# Minibinder mutations against a DUF551 domain-containing protein

The site on this DUF551 domain-containing protein is mostly loop, with exposed methionines and phenylalanines set among charged side chains. A binder has to cover the greasy groups while giving partners to the polar ones it buries along the way. Here a helical minibinder of 92 residues is mutated, with each mutant built on and compared with the parent, the best design up to that point. All structures and binding changes come from a computational model of the interface, and none has been measured.

Target sequence: MENRWIPVSEKMPEERDSMFAKFKGTSKWKEAMFEKISKDVLVTILFKQSLFVQSAHTVDGKWKNDLLKLGGKVVAWMPLPEPYKEK

Starting binder: SDEFTPKEAEIADKIIEAIIDEAPDTPEAIEKKLDSGAFYKAVKKALKKIEDKAAVRRVAEKLRRQLRAQGDNLTSSEKALLKVVERYLKEN

Folding the sequences together gives this model.
Amino acid sequence: MENRWIPVSEKMPEERDSMFAKFKGTSKWKEAMFEKISKDVLVTILFKQSLFVQSAHTVDGKWKNDLLKLGGKVVAWMPLPEPYKEK
Amino acid sequence: SDEFTPKEAEIADKIIEAIIDEAPDTPEAIEKKLDSGAFYKAVKKALKKIEDKAAVRRVAEKLRRQLRAQGDNLTSSEKALLKVVERYLKEN
């Protein structure tokens, strides 16, 4: 697996359907139930002209991270590495 | 494995439908309602008529495993589902 930063302008992370997605288009459907969500990824966030690396994920194509609530913008992402394993 | 048999899939659908019926219209409102117990009450009512309680328990265990495998990356409705199945398994 190549670990490179992917600009958000080129590609967004893959999202899975929620377990509720099978009810899309039925009389039971509420828009709040049909959410797509990505796995956690590393993100580069631009905040007050500085670059920070954190983790985040997307929901329905929108980034979720606490620094974004303060005005940050995700500019790039890449998959999380595998966890460290002791030998 | 975590695959559902056809009977188990029907039970899972009843759980999901009960959560849908109880849910408010926005993800934010769902999040605010997670600790109210209302989702659990709705699901418990929906499951009351199912005679095969062992099948209900197997479904709840499989759903819990699937949801826990996602870590913190759950949708608001999936958070409601996880809270419901965890409480069901604790109390039943």

## 1. S77A

Binder Ser77, in helix 5, rests against target Phe20 and Met33. Predicted effect on affinity, S77A: essentially none. Alanine keeps both contacts, so the hydroxyl appears dispensable in this nonpolar spot. The parent stays.

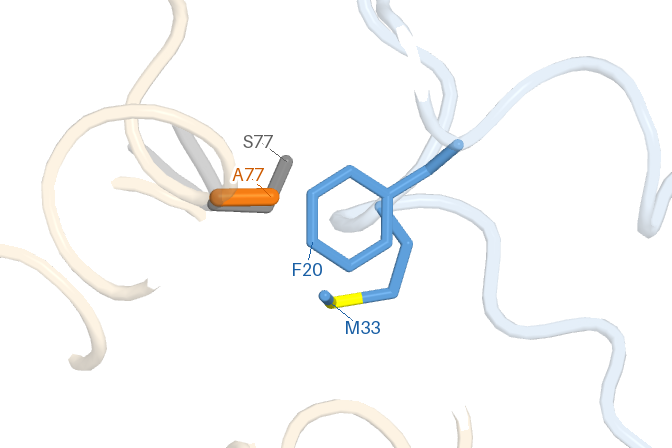
S77A with target Phe20 and Met33, showing the old side chain in gray, the new one in orange and target residues in blue. Here and below, any dashes link polar atoms that lie close in one sampled model; only those that persist from model to model count as bonds in the text.

## 2. P24D and N73K

Both are binder loop positions. Pro24 grazes target Ala32, while Asn73 lies against target Lys39 and hydrogen bonds to Asp40, His57 and, through the backbone, Arg16. Modelled binding affinity following P24D and N73K turns out unchanged.

Asp24 remains peripheral. Lys73 keeps the backbone bond and lies along target Ile37, Asp40 and His57, perhaps making up in packing what it loses in hydrogen bonds. Neither mutation is kept.

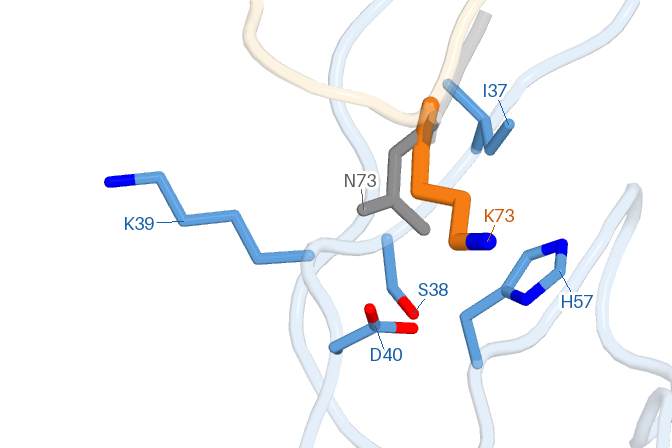
N73K with target Ile37, Lys39, Asp40 and His57.

## 3. D25K and E78H

Binder Asp25, in a loop, only brushes target Lys30 and Ala32. Glu78, in helix 5, forms a salt bridge with target Arg16, hydrogen bonds to the Met19 backbone and touches Ser18 and Phe20. Predicted affinity for the target following D25K and E78H decreases sharply from the parent's.

The model cannot place this mutant reliably, and it is dropped. Removing the well-connected carboxylate at 78 is the likelier cause, though a new lysine near target Lys30 could contribute.

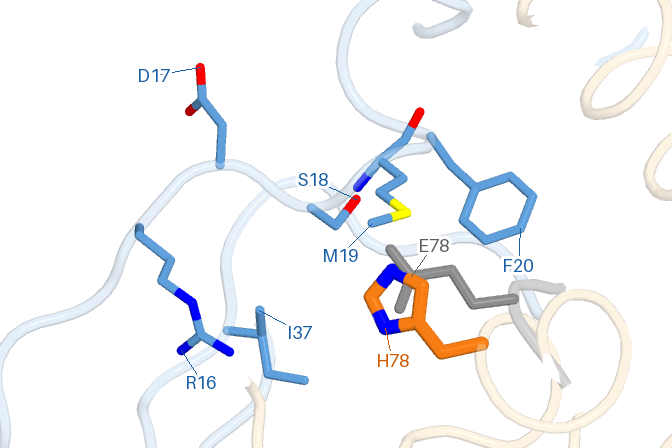
E78H with target Arg16, Ser18, Met19 and Phe20.

## 4. S77Q

Binder Ser77, against target Phe20 and Met33, now becomes a longer polar residue. Effect on affinity, S77Q: none expected. Glutamine keeps both contacts and hydrogen bonds to the target Ala32 backbone, but a few packing contacts lapse elsewhere, possibly cancelling any gain. Serine stays.

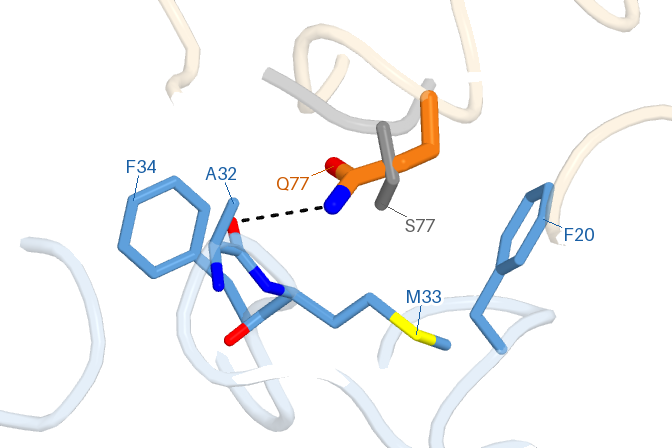
S77Q with target Phe20, Ala32 and Met33.

## 5. D13Y and T75Y

Binder Asp13, in helix 1, pairs with target Lys22 and touches Phe23. Loop residue Thr75 sits against target Ser18, Glu35 and Ile37. Computed binding affinity following D13Y and T75Y turns out lower.

The binder shifts on the target. Tyr13 cannot form the salt bridge, Tyr75 meets target Phe34, Ile37, His57 and Val59, and helix 1 loses packing on Phe20 and Phe23. Either bulky ring could be responsible, and both are discarded.

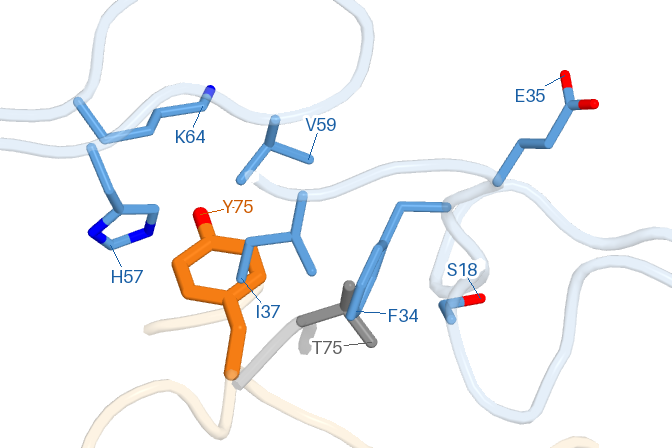
T75Y with target Ser18, Phe34, Glu35, Ile37, His57 and Val59.

## 6. D21S and E78N

These mutations remove two binder salt bridges, from Asp21 in helix 1 to target Lys28 and from Glu78 to target Arg16. Relative to the parent, modelled affinity following D21S and E78N decreases steeply.

No dependable binding mode emerges, and the parent stays. Asparagine is neutral and shorter than glutamate, so it probably cannot serve both Arg16 and the Met19 backbone, although this pair cannot separate the two losses.

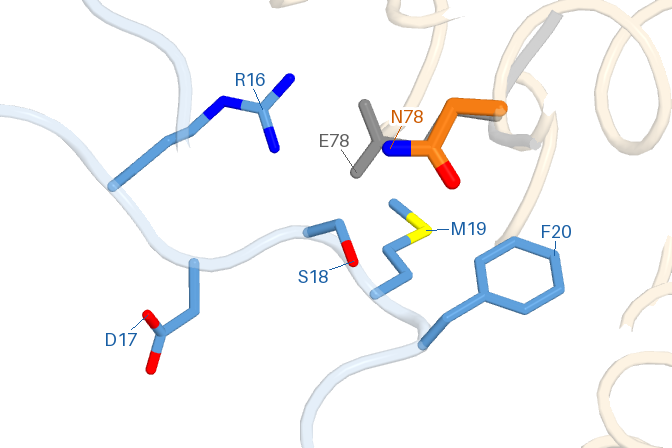
E78N laid onto the parent's pose, with target Arg16, Ser18, Met19 and Phe20.

## 7. D21Y

Binder Asp21, the partner of target Lys28, changes alone. Predicted effect on affinity, D21Y: negligible. Tyrosine gives up the salt bridge but still lies against the lysine. The charge at 21 therefore seems optional, which points to E78N as the main problem in mutant 6. D21Y is not kept.

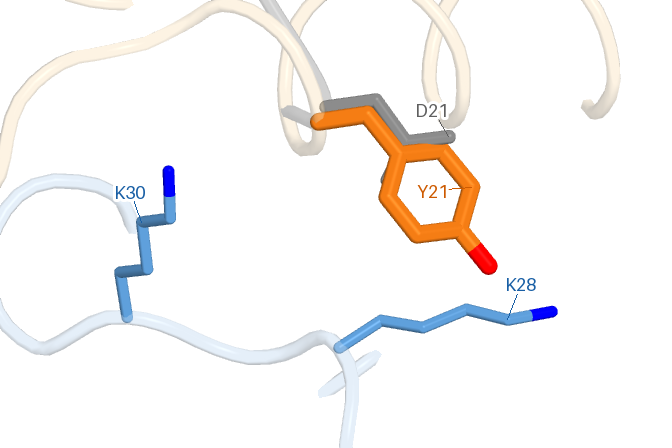
D21Y with target Lys28 and Lys30.

## 8. Q70V and N73K

Binder Gln70, in helix 4, touches and hydrogen bonds to target Arg16, and Asn73 bonds to target Arg16, Asp40 and His57. Predicted binding affinity following Q70V and N73K turns out about the same.

Valine retains only the packing on Arg16, while Lys73 forms a salt bridge with Asp40. Binder Asp72 also ends up near Asp40, and that repulsion, with the lost hydrogen bonds, may offset the new pairing. The parent stays.

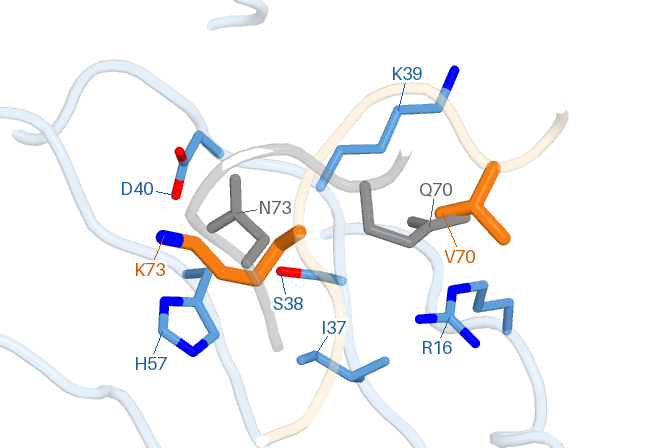
Q70V and N73K with target Arg16, Ile37, Asp40 and His57.

## 9. I19V

Binder Ile19, in helix 1, contacts target Phe20. With the parent as reference, computed affinity following I19V is maintained. Valine still reaches the ring, so the extra carbon seems unnecessary, and a hydrogen bond lost between binder Ser76 and target Glu35 has no evident cost. Isoleucine stays.

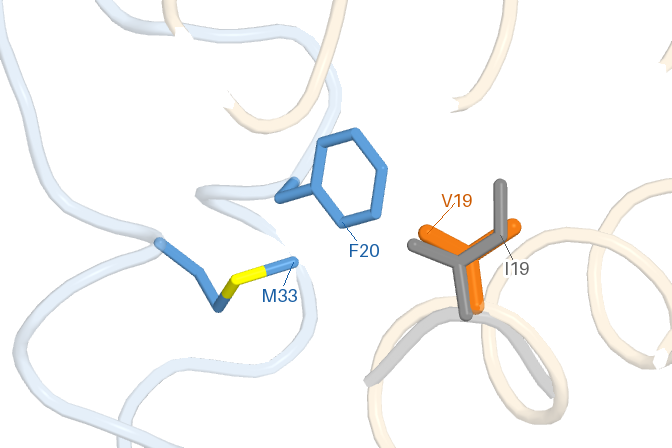
I19V with target Phe20 and Met33.

## 10. A23L and L67F

Binder Ala23, in the loop after helix 1, touches target Met33 and makes a backbone hydrogen bond to Lys30. Leu67, in helix 4, lies against target Met19. Predicted effect on affinity, A23L with L67F: strongly detrimental.

Both larger residues keep those contacts, and Leu23 adds target Phe20. However, binder Ile19 loses Phe20, and Asn73 loses its backbone bond to target Arg16. Crowding is plausible, but the contacts do not fully explain so large a drop. The pair is rejected.

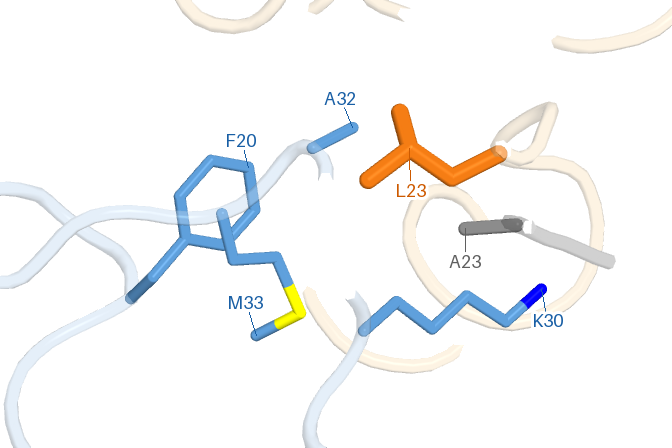
A23L with target Phe20, Lys30, Ala32 and Met33.

## 11. T75V and E78Q

Binder Thr75 touches target Ser18, Glu35 and Ile37, and Glu78 ties together target Arg16 and the Met19 backbone. Modelled binding affinity following T75V and E78Q turns out lower.

The binder moves, leaving both new residues against target Phe34 without their former partners. Glutamine has nearly the shape of glutamate, which suggests that the charge at 78 matters, although T75V may share the blame. Neither carries forward.

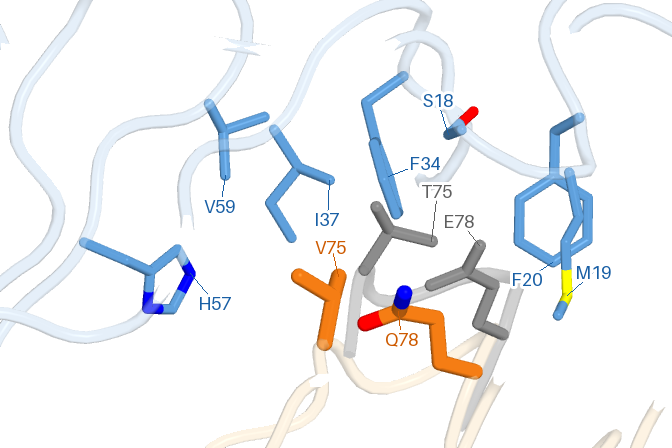
T75V and E78Q with target Ser18, Met19, Phe20, Phe34 and Ile37.

## 12. I16M and Q70N

Binder Ile16, in helix 1, contacts target Phe20 and Phe23, and Gln70 touches and hydrogen bonds to target Arg16. Predicted affinity following I16M and Q70N increases over the parent's.

Met16 reaches target Met19 as well as both rings, probably because its flexible, unbranched chain can follow the hydrophobic surface. Asn70 keeps the bond to Arg16 with a shorter side chain, and binder Ser77 gains a hydrogen bond to target Ser18. The credit cannot be divided, and both mutations enter the new parent.

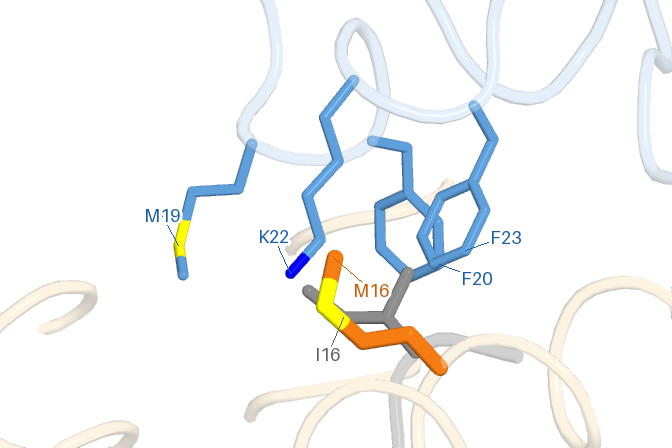
I16M with target Met19, Phe20, Lys22 and Phe23.

## 13. I30F and S77K

Binder Ile30, in helix 2, touches target Ala32. Ser77 now hydrogen bonds to target Ser18 and the Met33 backbone, besides touching Phe20 and Met33. Computed effect on affinity, I30F with S77K: detrimental.

The binder's Phe30 has no consistent target contact, and its Pro27 loses target Ala32 and Glu35. Lys77 keeps the packing but exchanges serine's hydrogen bonds for one to the Ala32 backbone. Since glutamine was tolerated at 77 earlier, a charge beside nonpolar residues or a disturbed helix 2 seems likelier than length alone. Both are dropped.

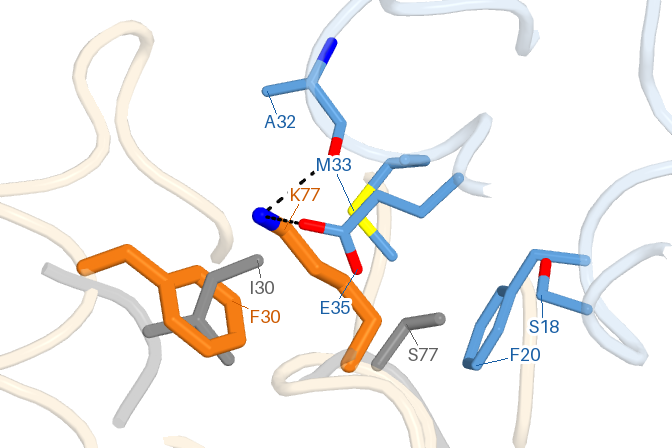
I30F and S77K with target Ser18, Phe20, Ala32 and Met33.

## 14. S76H

Binder Ser76, in helix 5, holds target Glu35 through backbone and side-chain hydrogen bonds. Predicted binding affinity following S76H turns out unchanged. Histidine preserves both bonds and adds some packing on the glutamate, apparently too little to matter. Serine stays.

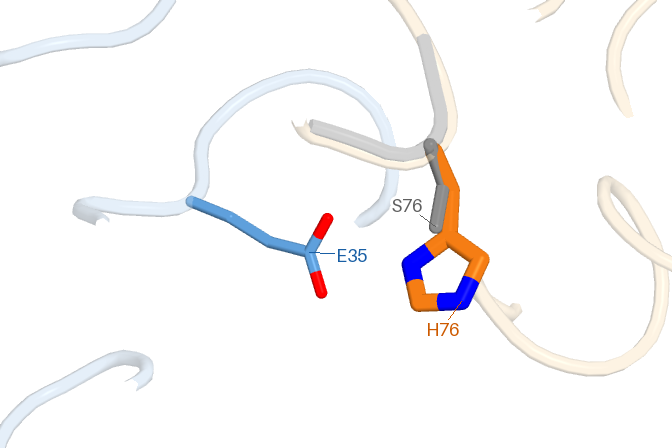
S76H with target Glu35.

## 15. T75P

Binder Thr75, just ahead of helix 5, lies against target Ser18, Glu35 and Ile37. Modelled affinity following T75P increases relative to the parent.

Proline sits on target Phe34 and Ile37. Binder Glu17 gains a salt bridge to target Lys28 and Asp25 a backbone bond to Glu31, while Met16 slips off target Phe23. Tyrosine and valine at 75 also reached Phe34 in double mutants that fared worse, so proline's advantage may lie in stiffening the loop. This mutant becomes the parent.

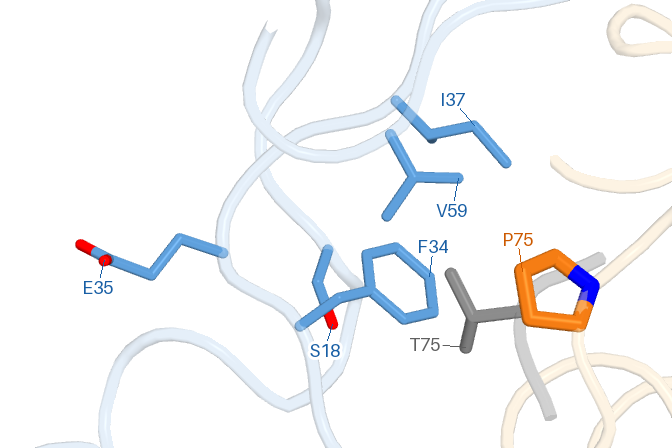
T75P with target Ser18, Phe34, Glu35 and Ile37.

## 16. A23P and S76R

In this parent, binder Ala23 keeps its backbone bond to target Lys30, and Ser76 only skims target Ala32. Predicted effect on affinity, A23P with S76R: strongly detrimental.

Arg76 forms a salt bridge with target Glu35, but binder positions 20 and 23 both lose their backbone bonds to Lys30. Proline has no amide hydrogen and restricts the backbone, so it may distort this loop. It is the stronger suspect, though it is not tested alone. The parent stays.

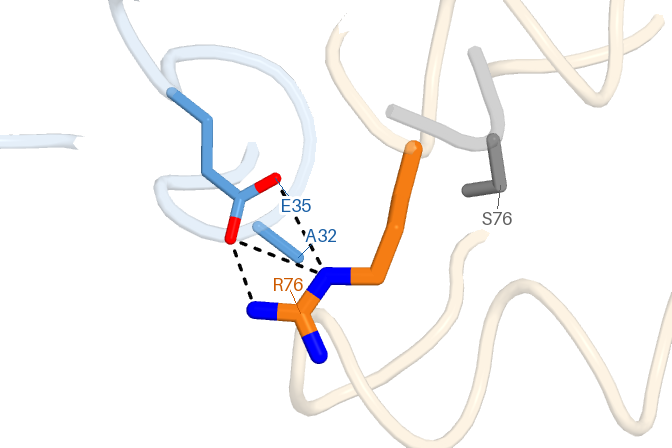
S76R with target Ala32 and Glu35.

## 17. I20A and K33M

Binder Ile20, in helix 1, touches target Phe23, Lys28 and Met33 and bonds to Lys30 through the backbone. Binder Lys33, in helix 2, has no lasting target contact. Predicted binding affinity following I20A and K33M turns out higher.

Ala20 keeps Phe23 and the backbone bond, binder Met16 regains target Phe23, and Asn73 gains a hydrogen bond to target Asp40. A smaller residue may let helix 1 settle better. The binder's new methionine also stays clear of the target, so any contribution from it is presumably indirect. Both mutations are kept.

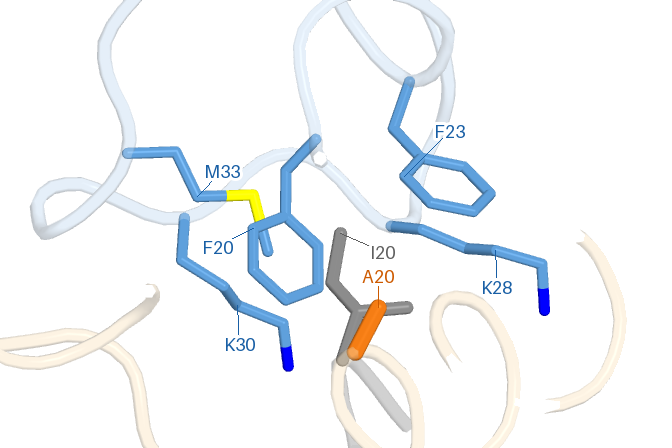
I20A with target Phe20, Phe23, Lys28, Lys30 and Met33.

## The resulting design

The best design overall carries I16M, I20A, K33M, Q70N and T75P. It is predicted to bind far better than the starting binder, with a confidently modelled interface.

Final binder: SDEFTPKEAEIADKIMEAIADEAPDTPEAIEKMLDSGAFYKAVKKALKKIEDKAAVRRVAEKLRRQLRANGDNLPSSEKALLKVVERYLKEN

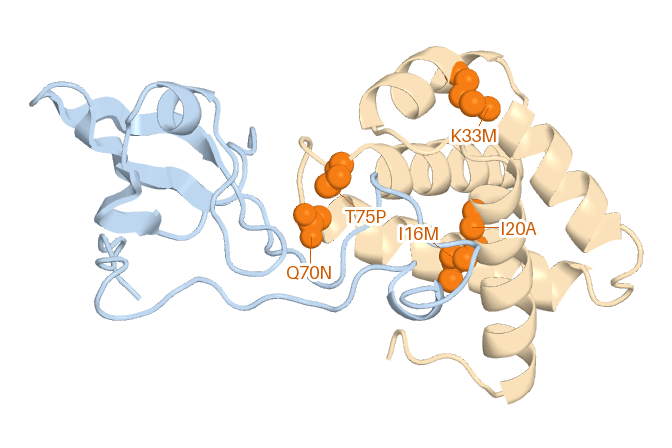
The final complex, with the target in pale blue, the binder in pale orange and side chains that differ from the start as orange spheres.

## What this target wants from a binder

The predictions favor aliphatic cover for target Met19, Phe20 and Phe23. Binder Met16 spans all three, supported by Ile19, Ala20, Leu63, Leu67 and Leu81. They also favor glutamate at binder position 78, paired with target Arg16 and the Met19 backbone, since every mutant replacing it scores worse, albeit always alongside a second mutation.

Proline at binder position 75, over target Phe34 and Ile37, is the only mutation predicted to help in isolation. Around this core, the best model uses alanines at 20 and 23 for backbone bonds to target Lys30, asparagines at 70 and 73 near target Arg16 and Asp40, and acids at 13, 17 and 21 facing target Lys22 and Lys28.

Binder positions 19, 21, 73 and 76 tolerate some substitution, and 77 accepts the neutral residues tried. The predictions argue against replacing Glu78 or Ala23 and, less certainly, against aromatic rings at 13, 30, 67 or 75 and lysine at 77, all seen only in double mutants.